# Fitting an antibody to a helical surface of POX18

A protein surface that mixes methionine and alanine with amides, hydroxyls and charged groups poses a chemical problem: a binder must cover the nonpolar atoms without depriving their polar neighbours of hydrogen-bond partners. Here that surface is a mostly helical site on POX18, an oleate-induced peroxisomal protein from Candida maltosa, and the binder is an antibody Fv.

Target sequence: SVEVDGFNASPLFKELHEGLADKSKAEEAVKAVNAVIVITLKNKEGKEQSWVLDLKKAGTLAKVDGAAPKGDVQLILKDVDFVKLANNKVNGQKLFMNGKLKVKGNMMKATAIESVFKKLDPRPKL

Starting design: VH: QITLKESGPTLVKPTQTLTLTCTFSGFPLTTSIVAVSWIRQPPGKALEWLALIFGNDNKFNNPSLKSRLTVTKDTSKNQVVLTMTNMDPVDTATYYCARYYNPKSLDYWGQGTLVTVSS VL: DIQMTQSPSSLSTSVGDRVTITCRASQGISDSLAWYQQKPGKAPKLLIYEASTLQSGVASRFSGSGSGTDFTFTISSLQPEDVATYFCQQQYNVPLTFGQGTKLEIK

This is the structural model for those sequences.
Amino acid sequence: SVEVDGFNASPLFKELHEGLADKSKAEEAVKAVNAVIVITLKNKEGKEQSWVLDLKKAGTLAKVDGAAPKGDVQLILKDVDFVKLANNKVNGQKLFMNGKLKVKGNMMKATAIESVFKKLDPRPKL
Amino acid sequence: QITLKESGPTLVKPTQTLTLTCTFSGFPLTTSIVAVSWIRQPPGKALEWLALIFGNDNKFNNPSLKSRLTVTKDTSKNQVVLTMTNMDPVDTATYYCARYYNPKSLDYWGQGTLVTVSS
Amino acid sequence: DIQMTQSPSSLSTSVGDRVTITCRASQGISDSLAWYQQKPGKAPKLLIYEASTLQSGVASRFSGSGSGTDFTFTISSLQPEDVATYFCQQQYNVPLTFGQGTKLEIK
């Protein structure tokens, strides 16, 4: 399971995981990004959790058990800010400029992630 | 059919502000996967990237020119506008706009416009 | 900033010859490298992206390889229409940066 108790992002990760089960969507995402993305979130209680979005080969999303791999890109931000970003309630560049989003690694590949989330998450925006 | 075309003045005096418009067609500029970028090339010299703006309005400017550059877009007109302040003769170059498409990089270019900065 | 060092700066060779141009990045950029062709008075044309992927409509005699810091561009059999300046560009991080170019001529 990709869901983790205490993280507001859990329903979003469920939708991304289910979206990637569609092979045509997974292949499109791999072509658009061609990178392993590590997403590290911190919740309100201060707990950190990472997920690996493999958009280089497998087209999969998995929860990290143990140490997070390096990946080609690491996104580091608060759980609540990630949910806002994925729901298009805040712009990723704004979070980056405000210091709320830290990006390690391939910046140009990181810019594509918002479009991938939008295509994989069919839920209406609130 | 993807096209981009640069327009604006070809002669600018030192200290003046340059405004260039990129008019594009054949693709939407609406998502974070596609951007329009500005690049310049002084005569006989290497290309220098200036700025880009993505369809979701993410903007990046070359830090070597940071306070001089502003990039904006008007998607209803299919236009991206570059403003560059305090022009100097060393800024004489051909200015290009090009589409940046992840992961292809700069896959379609305009023909370029030569901007001469001279008294 | 990521510096791109390209070699050679110029090259003169014969139709039918194999052409090799190299590009070195000042830091690792994985496969995030593009190659362009520019003819005099014309805009650059994208040939290869992500080190080795050929752009649609580009002749198969053009190829690229490499990852990390060292990249190679090859023309398998030089044609008269290939006279141009060729340059690499890293697509890893902003500012996007270009090699200084390799001017290719025919003897």
């Amino acid at each position: 399971s990709v869901e983790v108790d205490g993280f507001n992002a859990s329903p979003l990760f469920k939708e991304l995981h289910e979206g990637l089960a569609d092979k045509s969507k997974a292949e499109e995402a791999v072509k658009a990004v061609n990178a392993v993305i590590v997403i590290t979130l911190k919740n309100k209680e201060g707990k950190e959790q990472s997920w690996v979005l493999d958009l280089k080969k497998a087209g999969t999303l998995a929860k990290v058990d143990g140490a997070a791999p390096k990946g080609d890109v690491q996104l580091i931000l608060k759980d609540v800010d990630f949910v806002k970003l994925a729901n298009n309630k805040v712009n990723g560049q704004k979070l980056f400029m405000n210091g709320k989003l830290k990006v390690k690694g391939n910046m140009m590949k990181a810019t594509a992630i918002e479009s991938v989330f939008k295509k994989l998450d069919p839920r209406p925006k609130l | 059919q993807i096209t981009l075309k640069e327009s604006g003045p070809t002669l600018v005096k030192p200290t003046q502000t340059l405004t260039l418009t990129c008019t594009f067609s054949g693709f939407p500029l609406t998502t974070s996967i596609v951007a329009v970028s500005w690049i310049r090339q002084p005569p006989g010299k290497a290309l220098e990237w200036l700025a880009l703006i993505f369809g979701n309005d993410n903007k990046f400017n070359n830090p070597s020119l940071k306070s001089r550059l502003t990039v904006t877009k008007d998607t209803s007109k299919n236009q991206v506008v570059l403003t560059m302040t305090n022009m100097d003769p060393v800024d004489t170059a051909t200015y290009y706009c090009a589409r940046y498409y992840n992961p292809k990089s700069l896959d379609y270019w305009g023909q370029g416009t030569l901007v001469t900065v001279s008294s | 900033d990521i510096q791109m060092t390209q070699s050679p700066s110029s090259l003169s060779t014969s139709v039918g010859d194999r052409v090799t141009i190299t590009c070195r990045a000042s830091q690792g950029i994985s496969d995030s490298l593009a190659w362009y062709q520019q003819k005099p008075g014309k805009a650059p044309k994208l040939l290869i992206y992500e080190a080795s992927t050929l752009q649609s409509g580009v002749a198969s005699r053009f190829s690229g390889s490499g990852s990390g810091t060292d990249f190679t561009f090859t023309i398998s059999s030089l044609q008269p229409e290939d006279v141009a300046t060729y340059f690499c560009q890293q697509q890893y991080n902003v500012p996007l940066t270009f090699g200084q170019g390799t001017k290719l001529e025919i003897k």

All structures here are computed, so every effect on binding is a prediction rather than a measurement. Numbering runs sequentially along each chain and follows no antibody scheme.

Initially, heavy-chain F54 and F60 rest against target T111, while heavy-chain Y100 and light-chain L96 cover target M108. Each step modifies the running best, beginning with this design.

## Step 1: heavy-chain N58→Y

Heavy-chain N58→Y leaves predicted binding about the same and is not kept. Asparagine hydrogen-bonds to target N91, whereas tyrosine bonds to target E114 and the G92 backbone. Both lie against target Q93, and the exchange appears roughly even.

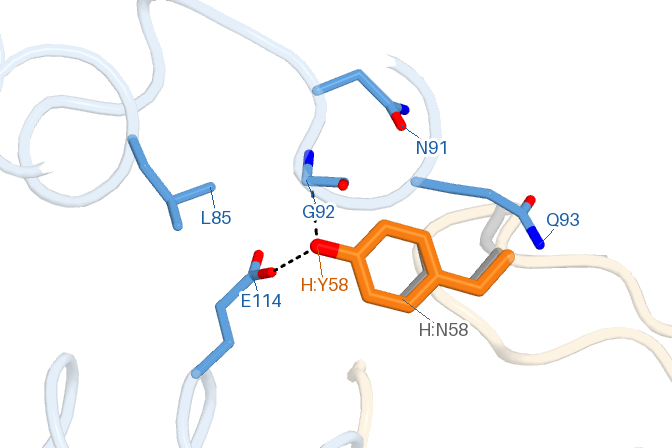
Heavy-chain N58→Y near target N91, G92, Q93 and E114, with the old side chain gray, the new one orange and target residues blue. The close-ups each come from a single predicted structure, whose polar contacts are dashed; the discussion ignores those that don't recur across predictions.

## Step 2: heavy-chain N58→W + K59→N + F60→Y + light-chain Y92→V

With heavy-chain N58→W + K59→N + F60→Y + light-chain Y92→V, the modelled interface deteriorates, so the starting design stays. Heavy-chain W58 and Y60 reach nonpolar target residues including F96, and N59 preserves the backbone bond to target Q93. Light-chain V92, however, loses contact with target G105 and a backbone bond to M108. The added packing may not repay such losses, though no substitution can be blamed individually.

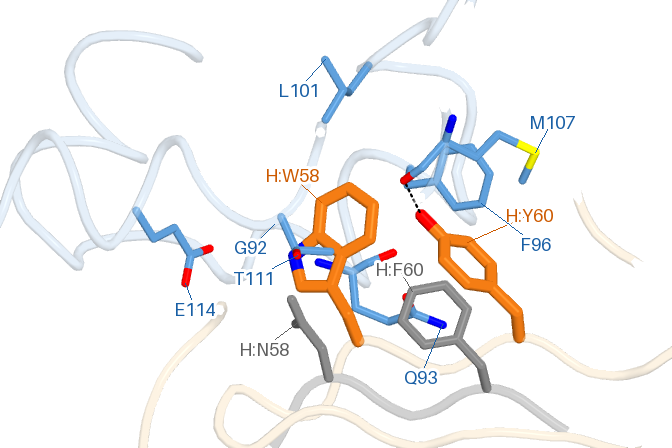
Heavy-chain N58→W + F60→Y near target Q93, F96, L101 and M107.

## Step 3: heavy-chain F54→Y + Y100→W + light-chain S32→Q + N93→F

The variant with heavy-chain F54→Y + Y100→W + light-chain S32→Q + N93→F is expected to be a far weaker binder and is dropped. The first three positions originally meet target T111, M108 and N106, respectively. Every replacement is larger, so crowding is plausible, but the complex is modelled too uncertainly for new contacts to explain the result.

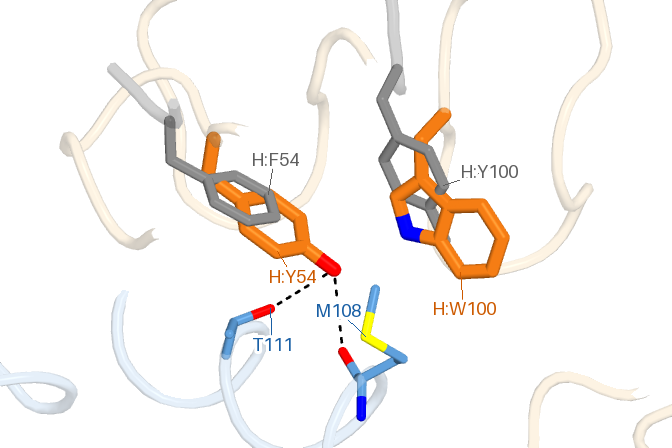
Heavy-chain F54→Y + Y100→W with target M108 and T111.

## Step 4: heavy-chain Y101→H + N102→I

Predicted binding holds level after heavy-chain Y101→H + N102→I, and the pair is set aside. Neither ring at position 101 engages the target steadily. Isoleucine only grazes the surface and gives up asparagine's hydrogen bonds to target T111 and the M108 backbone, suggesting that those bonds bring little net benefit.

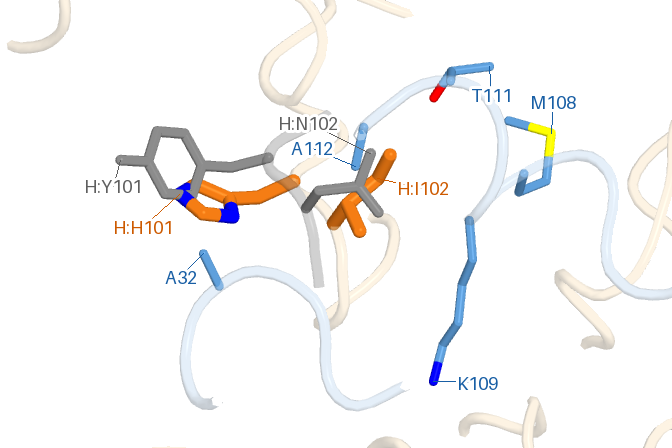
Heavy-chain Y101→H + N102→I near target A32, M108, T111 and A112.

## Step 5: heavy-chain N58→Y + N102→I

Combining heavy-chain N58→Y + N102→I gives a modelled interface comparable to the running best, which stays. Tyrosine again bonds to target G92 and E114, while isoleucine trades hydrogen bonds for packing against target K109. Gains and losses seem to cancel.

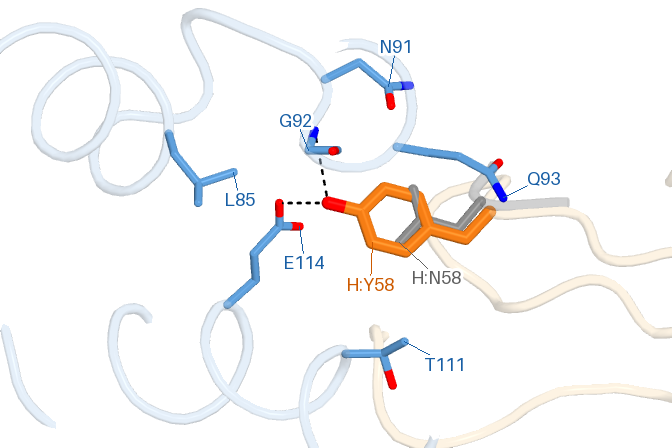
Heavy-chain N58→Y beside target G92, Q93, T111 and E114.

## Step 6: heavy-chain P103→T

Heavy-chain P103→T makes little difference to expected binding and is not retained. Packing moves from target A32 to V33. Replacing proline frees the backbone and supplies a hydroxyl, but that hydroxyl finds no steady target partner here.

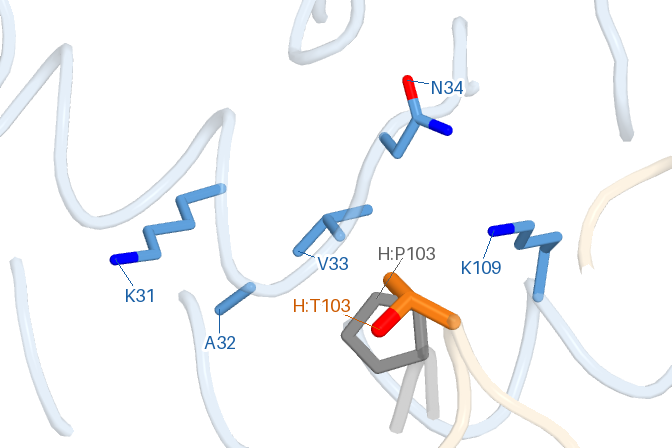
Heavy-chain P103→T near target A32, V33 and K109.

## Step 7: heavy-chain N102→I

On its own, heavy-chain N102→I is predicted to be about neutral, leaving the starting design in place. Isoleucine lies against target T111 and A112. This nonpolar contact may offset the loss of asparagine's hydrogen bonds.

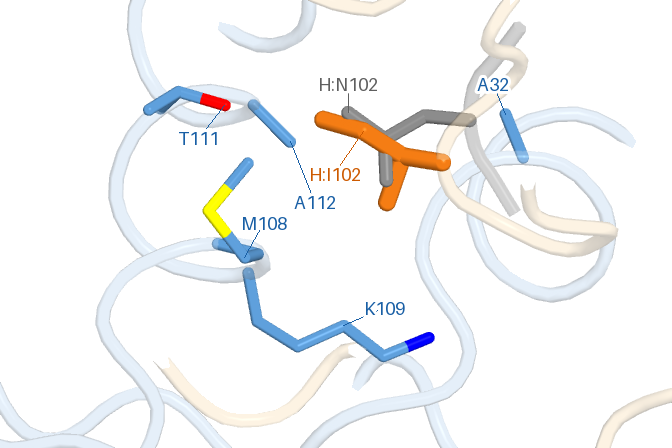
Heavy-chain N102→I beside target M108, T111 and A112.

## Step 8: heavy-chain I33→L + N58→Y + P103→T + light-chain D31→E

With heavy-chain I33→L + N58→Y + P103→T + light-chain D31→E, the modelled interface improves, and this becomes the running best. Heavy-chain L33 settles against target A32, A112 and S115, a surface that isoleucine hardly reaches. Light-chain E31, longer than aspartate, exchanges a hydrogen bond to target N34 for a salt bridge with target K56.

Heavy-chain Y58 and T103 largely repeat their earlier contacts. Each is neutral alone, so the gain may come from the other substitutions or from the combination.

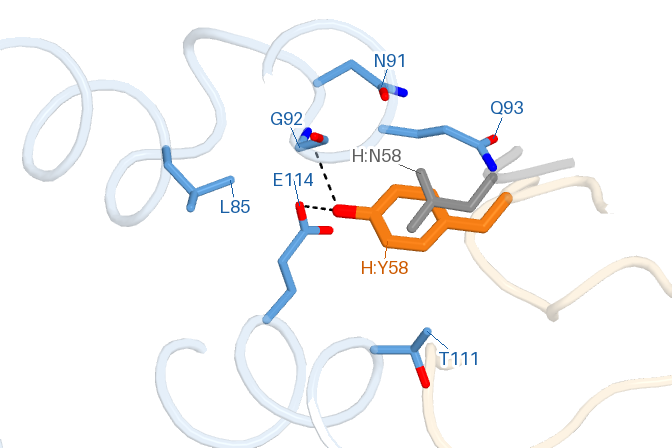
Heavy-chain N58→Y among target G92, Q93, T111 and E114.

## Step 9: heavy-chain N102→I

In this background, heavy-chain N102→I is expected to give a slightly stronger binder and is carried forward. Isoleucine again forfeits asparagine's hydrogen bonds and only brushes the target. Elsewhere, heavy-chain S32 gains packing and a backbone bond with target T111, and light-chain V94 meets target M108. The benefit may therefore be indirect, and comparison with step 7 suggests that it depends on neighbouring residues.

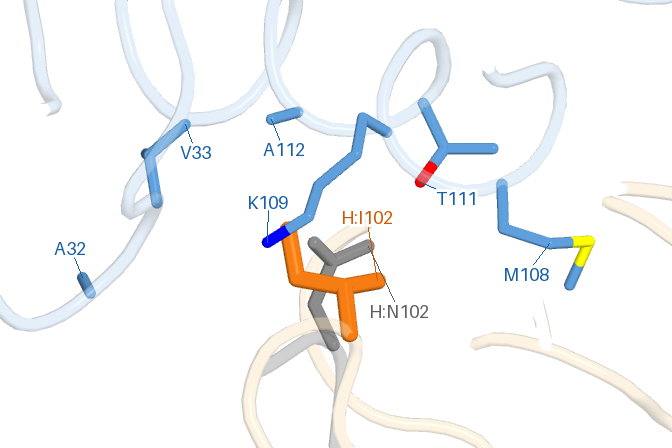
Heavy-chain N102→I near target A32, V33, K109 and A112.

## Step 10: heavy-chain F54→H + Y58→L + light-chain Y92→T + N93→I

Heavy-chain F54→H + Y58→L + light-chain Y92→T + N93→I is expected to yield a weaker binder and is discarded. Heavy-chain L58 cannot reproduce tyrosine's bonds to target G92 and E114, and heavy-chain H54 loses target M108. Light-chain T92 no longer covers target G105. Any of these losses could contribute.

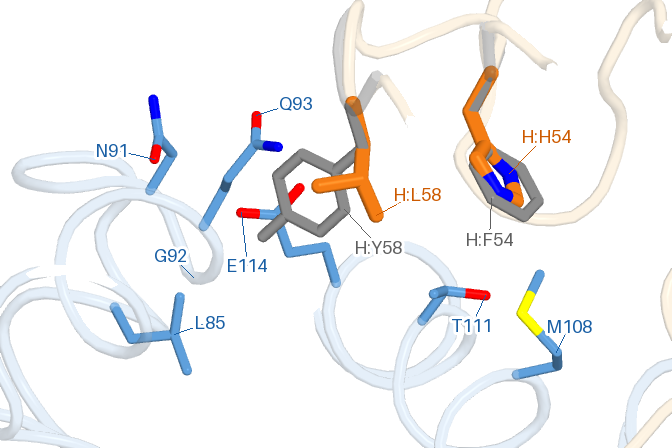
Heavy-chain F54→H + Y58→L near target G92, M108, T111 and E114.

## Step 11: heavy-chain Y58→N + light-chain Y92→I

After heavy-chain Y58→N + light-chain Y92→I, the modelled interface deteriorates, so both tyrosines stay. Asparagine recovers its bond to target N91 but surrenders target G92, T111 and E114. Isoleucine keeps the backbone bond to target M107 but misses G105. Reduced coverage is a likely cause, although the two effects cannot be separated.

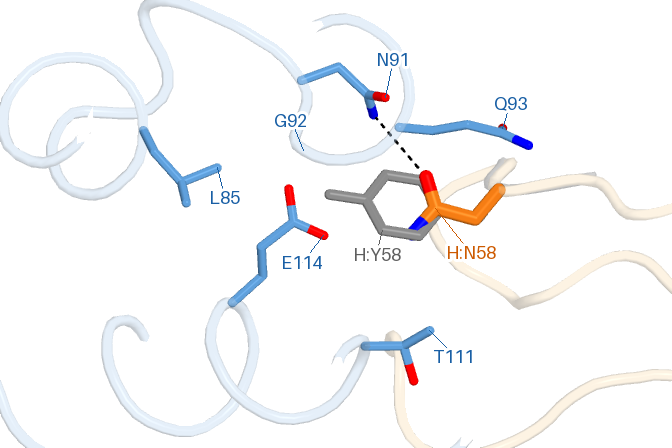
Heavy-chain Y58→N beside target N91, G92, Q93 and E114.

## Step 12: heavy-chain F60→Y

Expected binding is essentially unchanged by heavy-chain F60→Y, and phenylalanine remains. Either ring rests on target T111, and the added hydroxyl makes no hydrogen bond to the target.

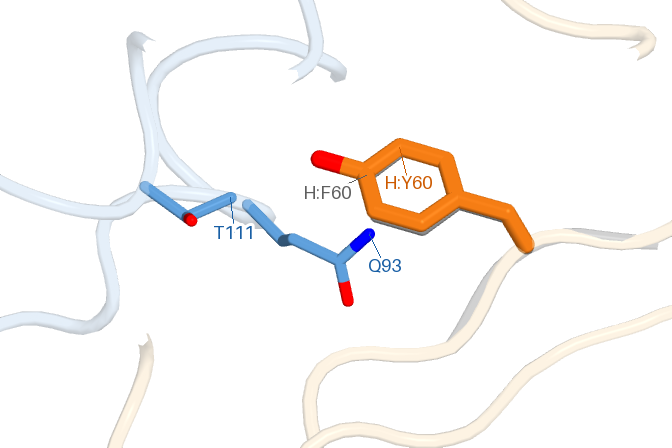
Heavy-chain F60→Y with target Q93 and T111.

## Step 13: heavy-chain Y101→H + D107→H

Heavy-chain Y101→H + D107→H improves the modelled interface slightly, and both substitutions join the running best. Unlike tyrosine, H101 contacts target A32, while heavy-chain position 107 still has no steady target contact. Heavy-chain T103 now hydrogen-bonds to target K109 and the backbones of A32 and V33. The pair may reposition the CDR-H3 loop, but neither histidine can be credited alone.

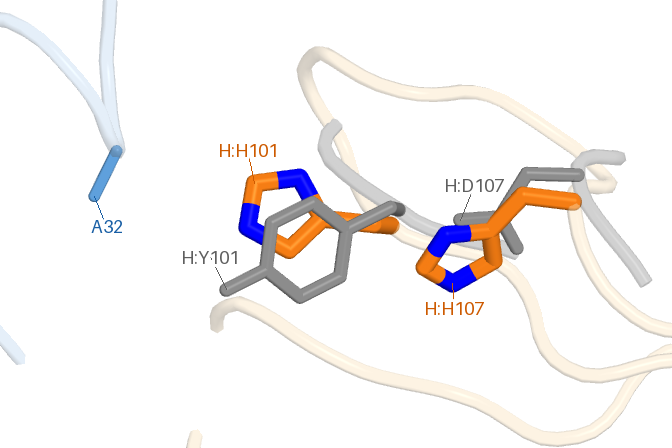
Heavy-chain Y101→H + D107→H with target A32.

## Step 14: heavy-chain I102→L

With heavy-chain I102→L, predicted binding stays level, so isoleucine is retained. Leucine keeps contact with target A112 and adds packing against M108 and K109, but loses the backbone bond to K109. The isomers appear about equally suitable.

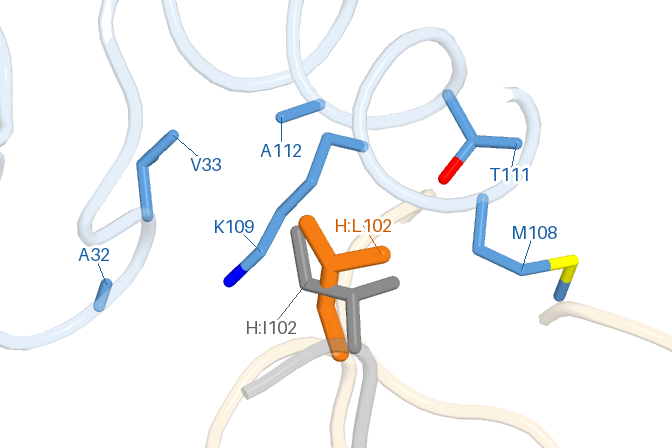
Heavy-chain I102→L near target M108, K109 and A112.

## Step 15: heavy-chain Y58→N + I102→Y

The variant with heavy-chain Y58→N + I102→Y is expected to be a much weaker binder and is rejected. Y102 bonds to the backbones of target A32 and V33, but N58 retains only its contact with target Q93. Heavy-chain S32 also loses bonds from its backbone to target T111 and S115, and heavy-chain F54 leaves target M108. The bulky new ring may shift the antibody just as the loss of Y58 loosens its hold.

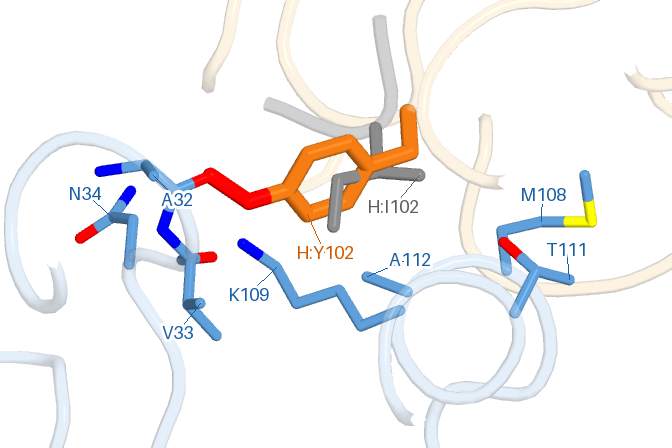
Heavy-chain I102→Y near target A32, V33, K109 and A112.

## What this target asks of a binder

The overall best is the step 13 design, carrying heavy-chain I33→L + N58→Y + Y101→H + N102→I + P103→T + D107→H + light-chain D31→E. Its interface is confidently modelled, and it is expected to be a far stronger binder than the start.

Final design: VH: QITLKESGPTLVKPTQTLTLTCTFSGFPLTTSLVAVSWIRQPPGKALEWLALIFGNDYKFNNPSLKSRLTVTKDTSKNQVVLTMTNMDPVDTATYYCARYHITKSLHYWGQGTLVTVSS VL: DIQMTQSPSSLSTSVGDRVTITCRASQGISESLAWYQQKPGKAPKLLIYEASTLQSGVASRFSGSGSGTDFTFTISSLQPEDVATYFCQQQYNVPLTFGQGTKLEIK

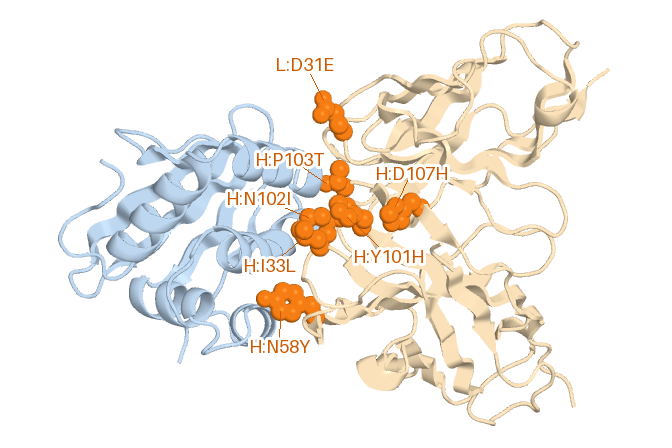
The final complex, with the target pale blue, the binder pale orange and side chains that differ from the start as orange spheres.

The predictions favor nonpolar cover over target M108, T111 and A112. Heavy-chain F54, F60 and Y100 supply aromatic rings, with tyrosine also tolerated at 60. Heavy-chain L33, isoleucine or leucine at heavy-chain 102, and light-chain L96 supply aliphatic packing.

Around this centre, they favor polar groups that reach a partner: heavy-chain S32 for target S115, heavy-chain Y58 for target G92 and E114, and heavy-chain T103 for the target backbone at A32 and V33, accompanied by the CDR-H3 histidines. Acidic light-chain E31 and E50 pair with target K56 and K109, while light-chain Y92 spans target G105 and N106.

The predictions disfavor combinations that shrink heavy-chain Y58 or light-chain Y92, or that enlarge several interface residues at once. They also favor retesting neutral substitutions after the surrounding residues change.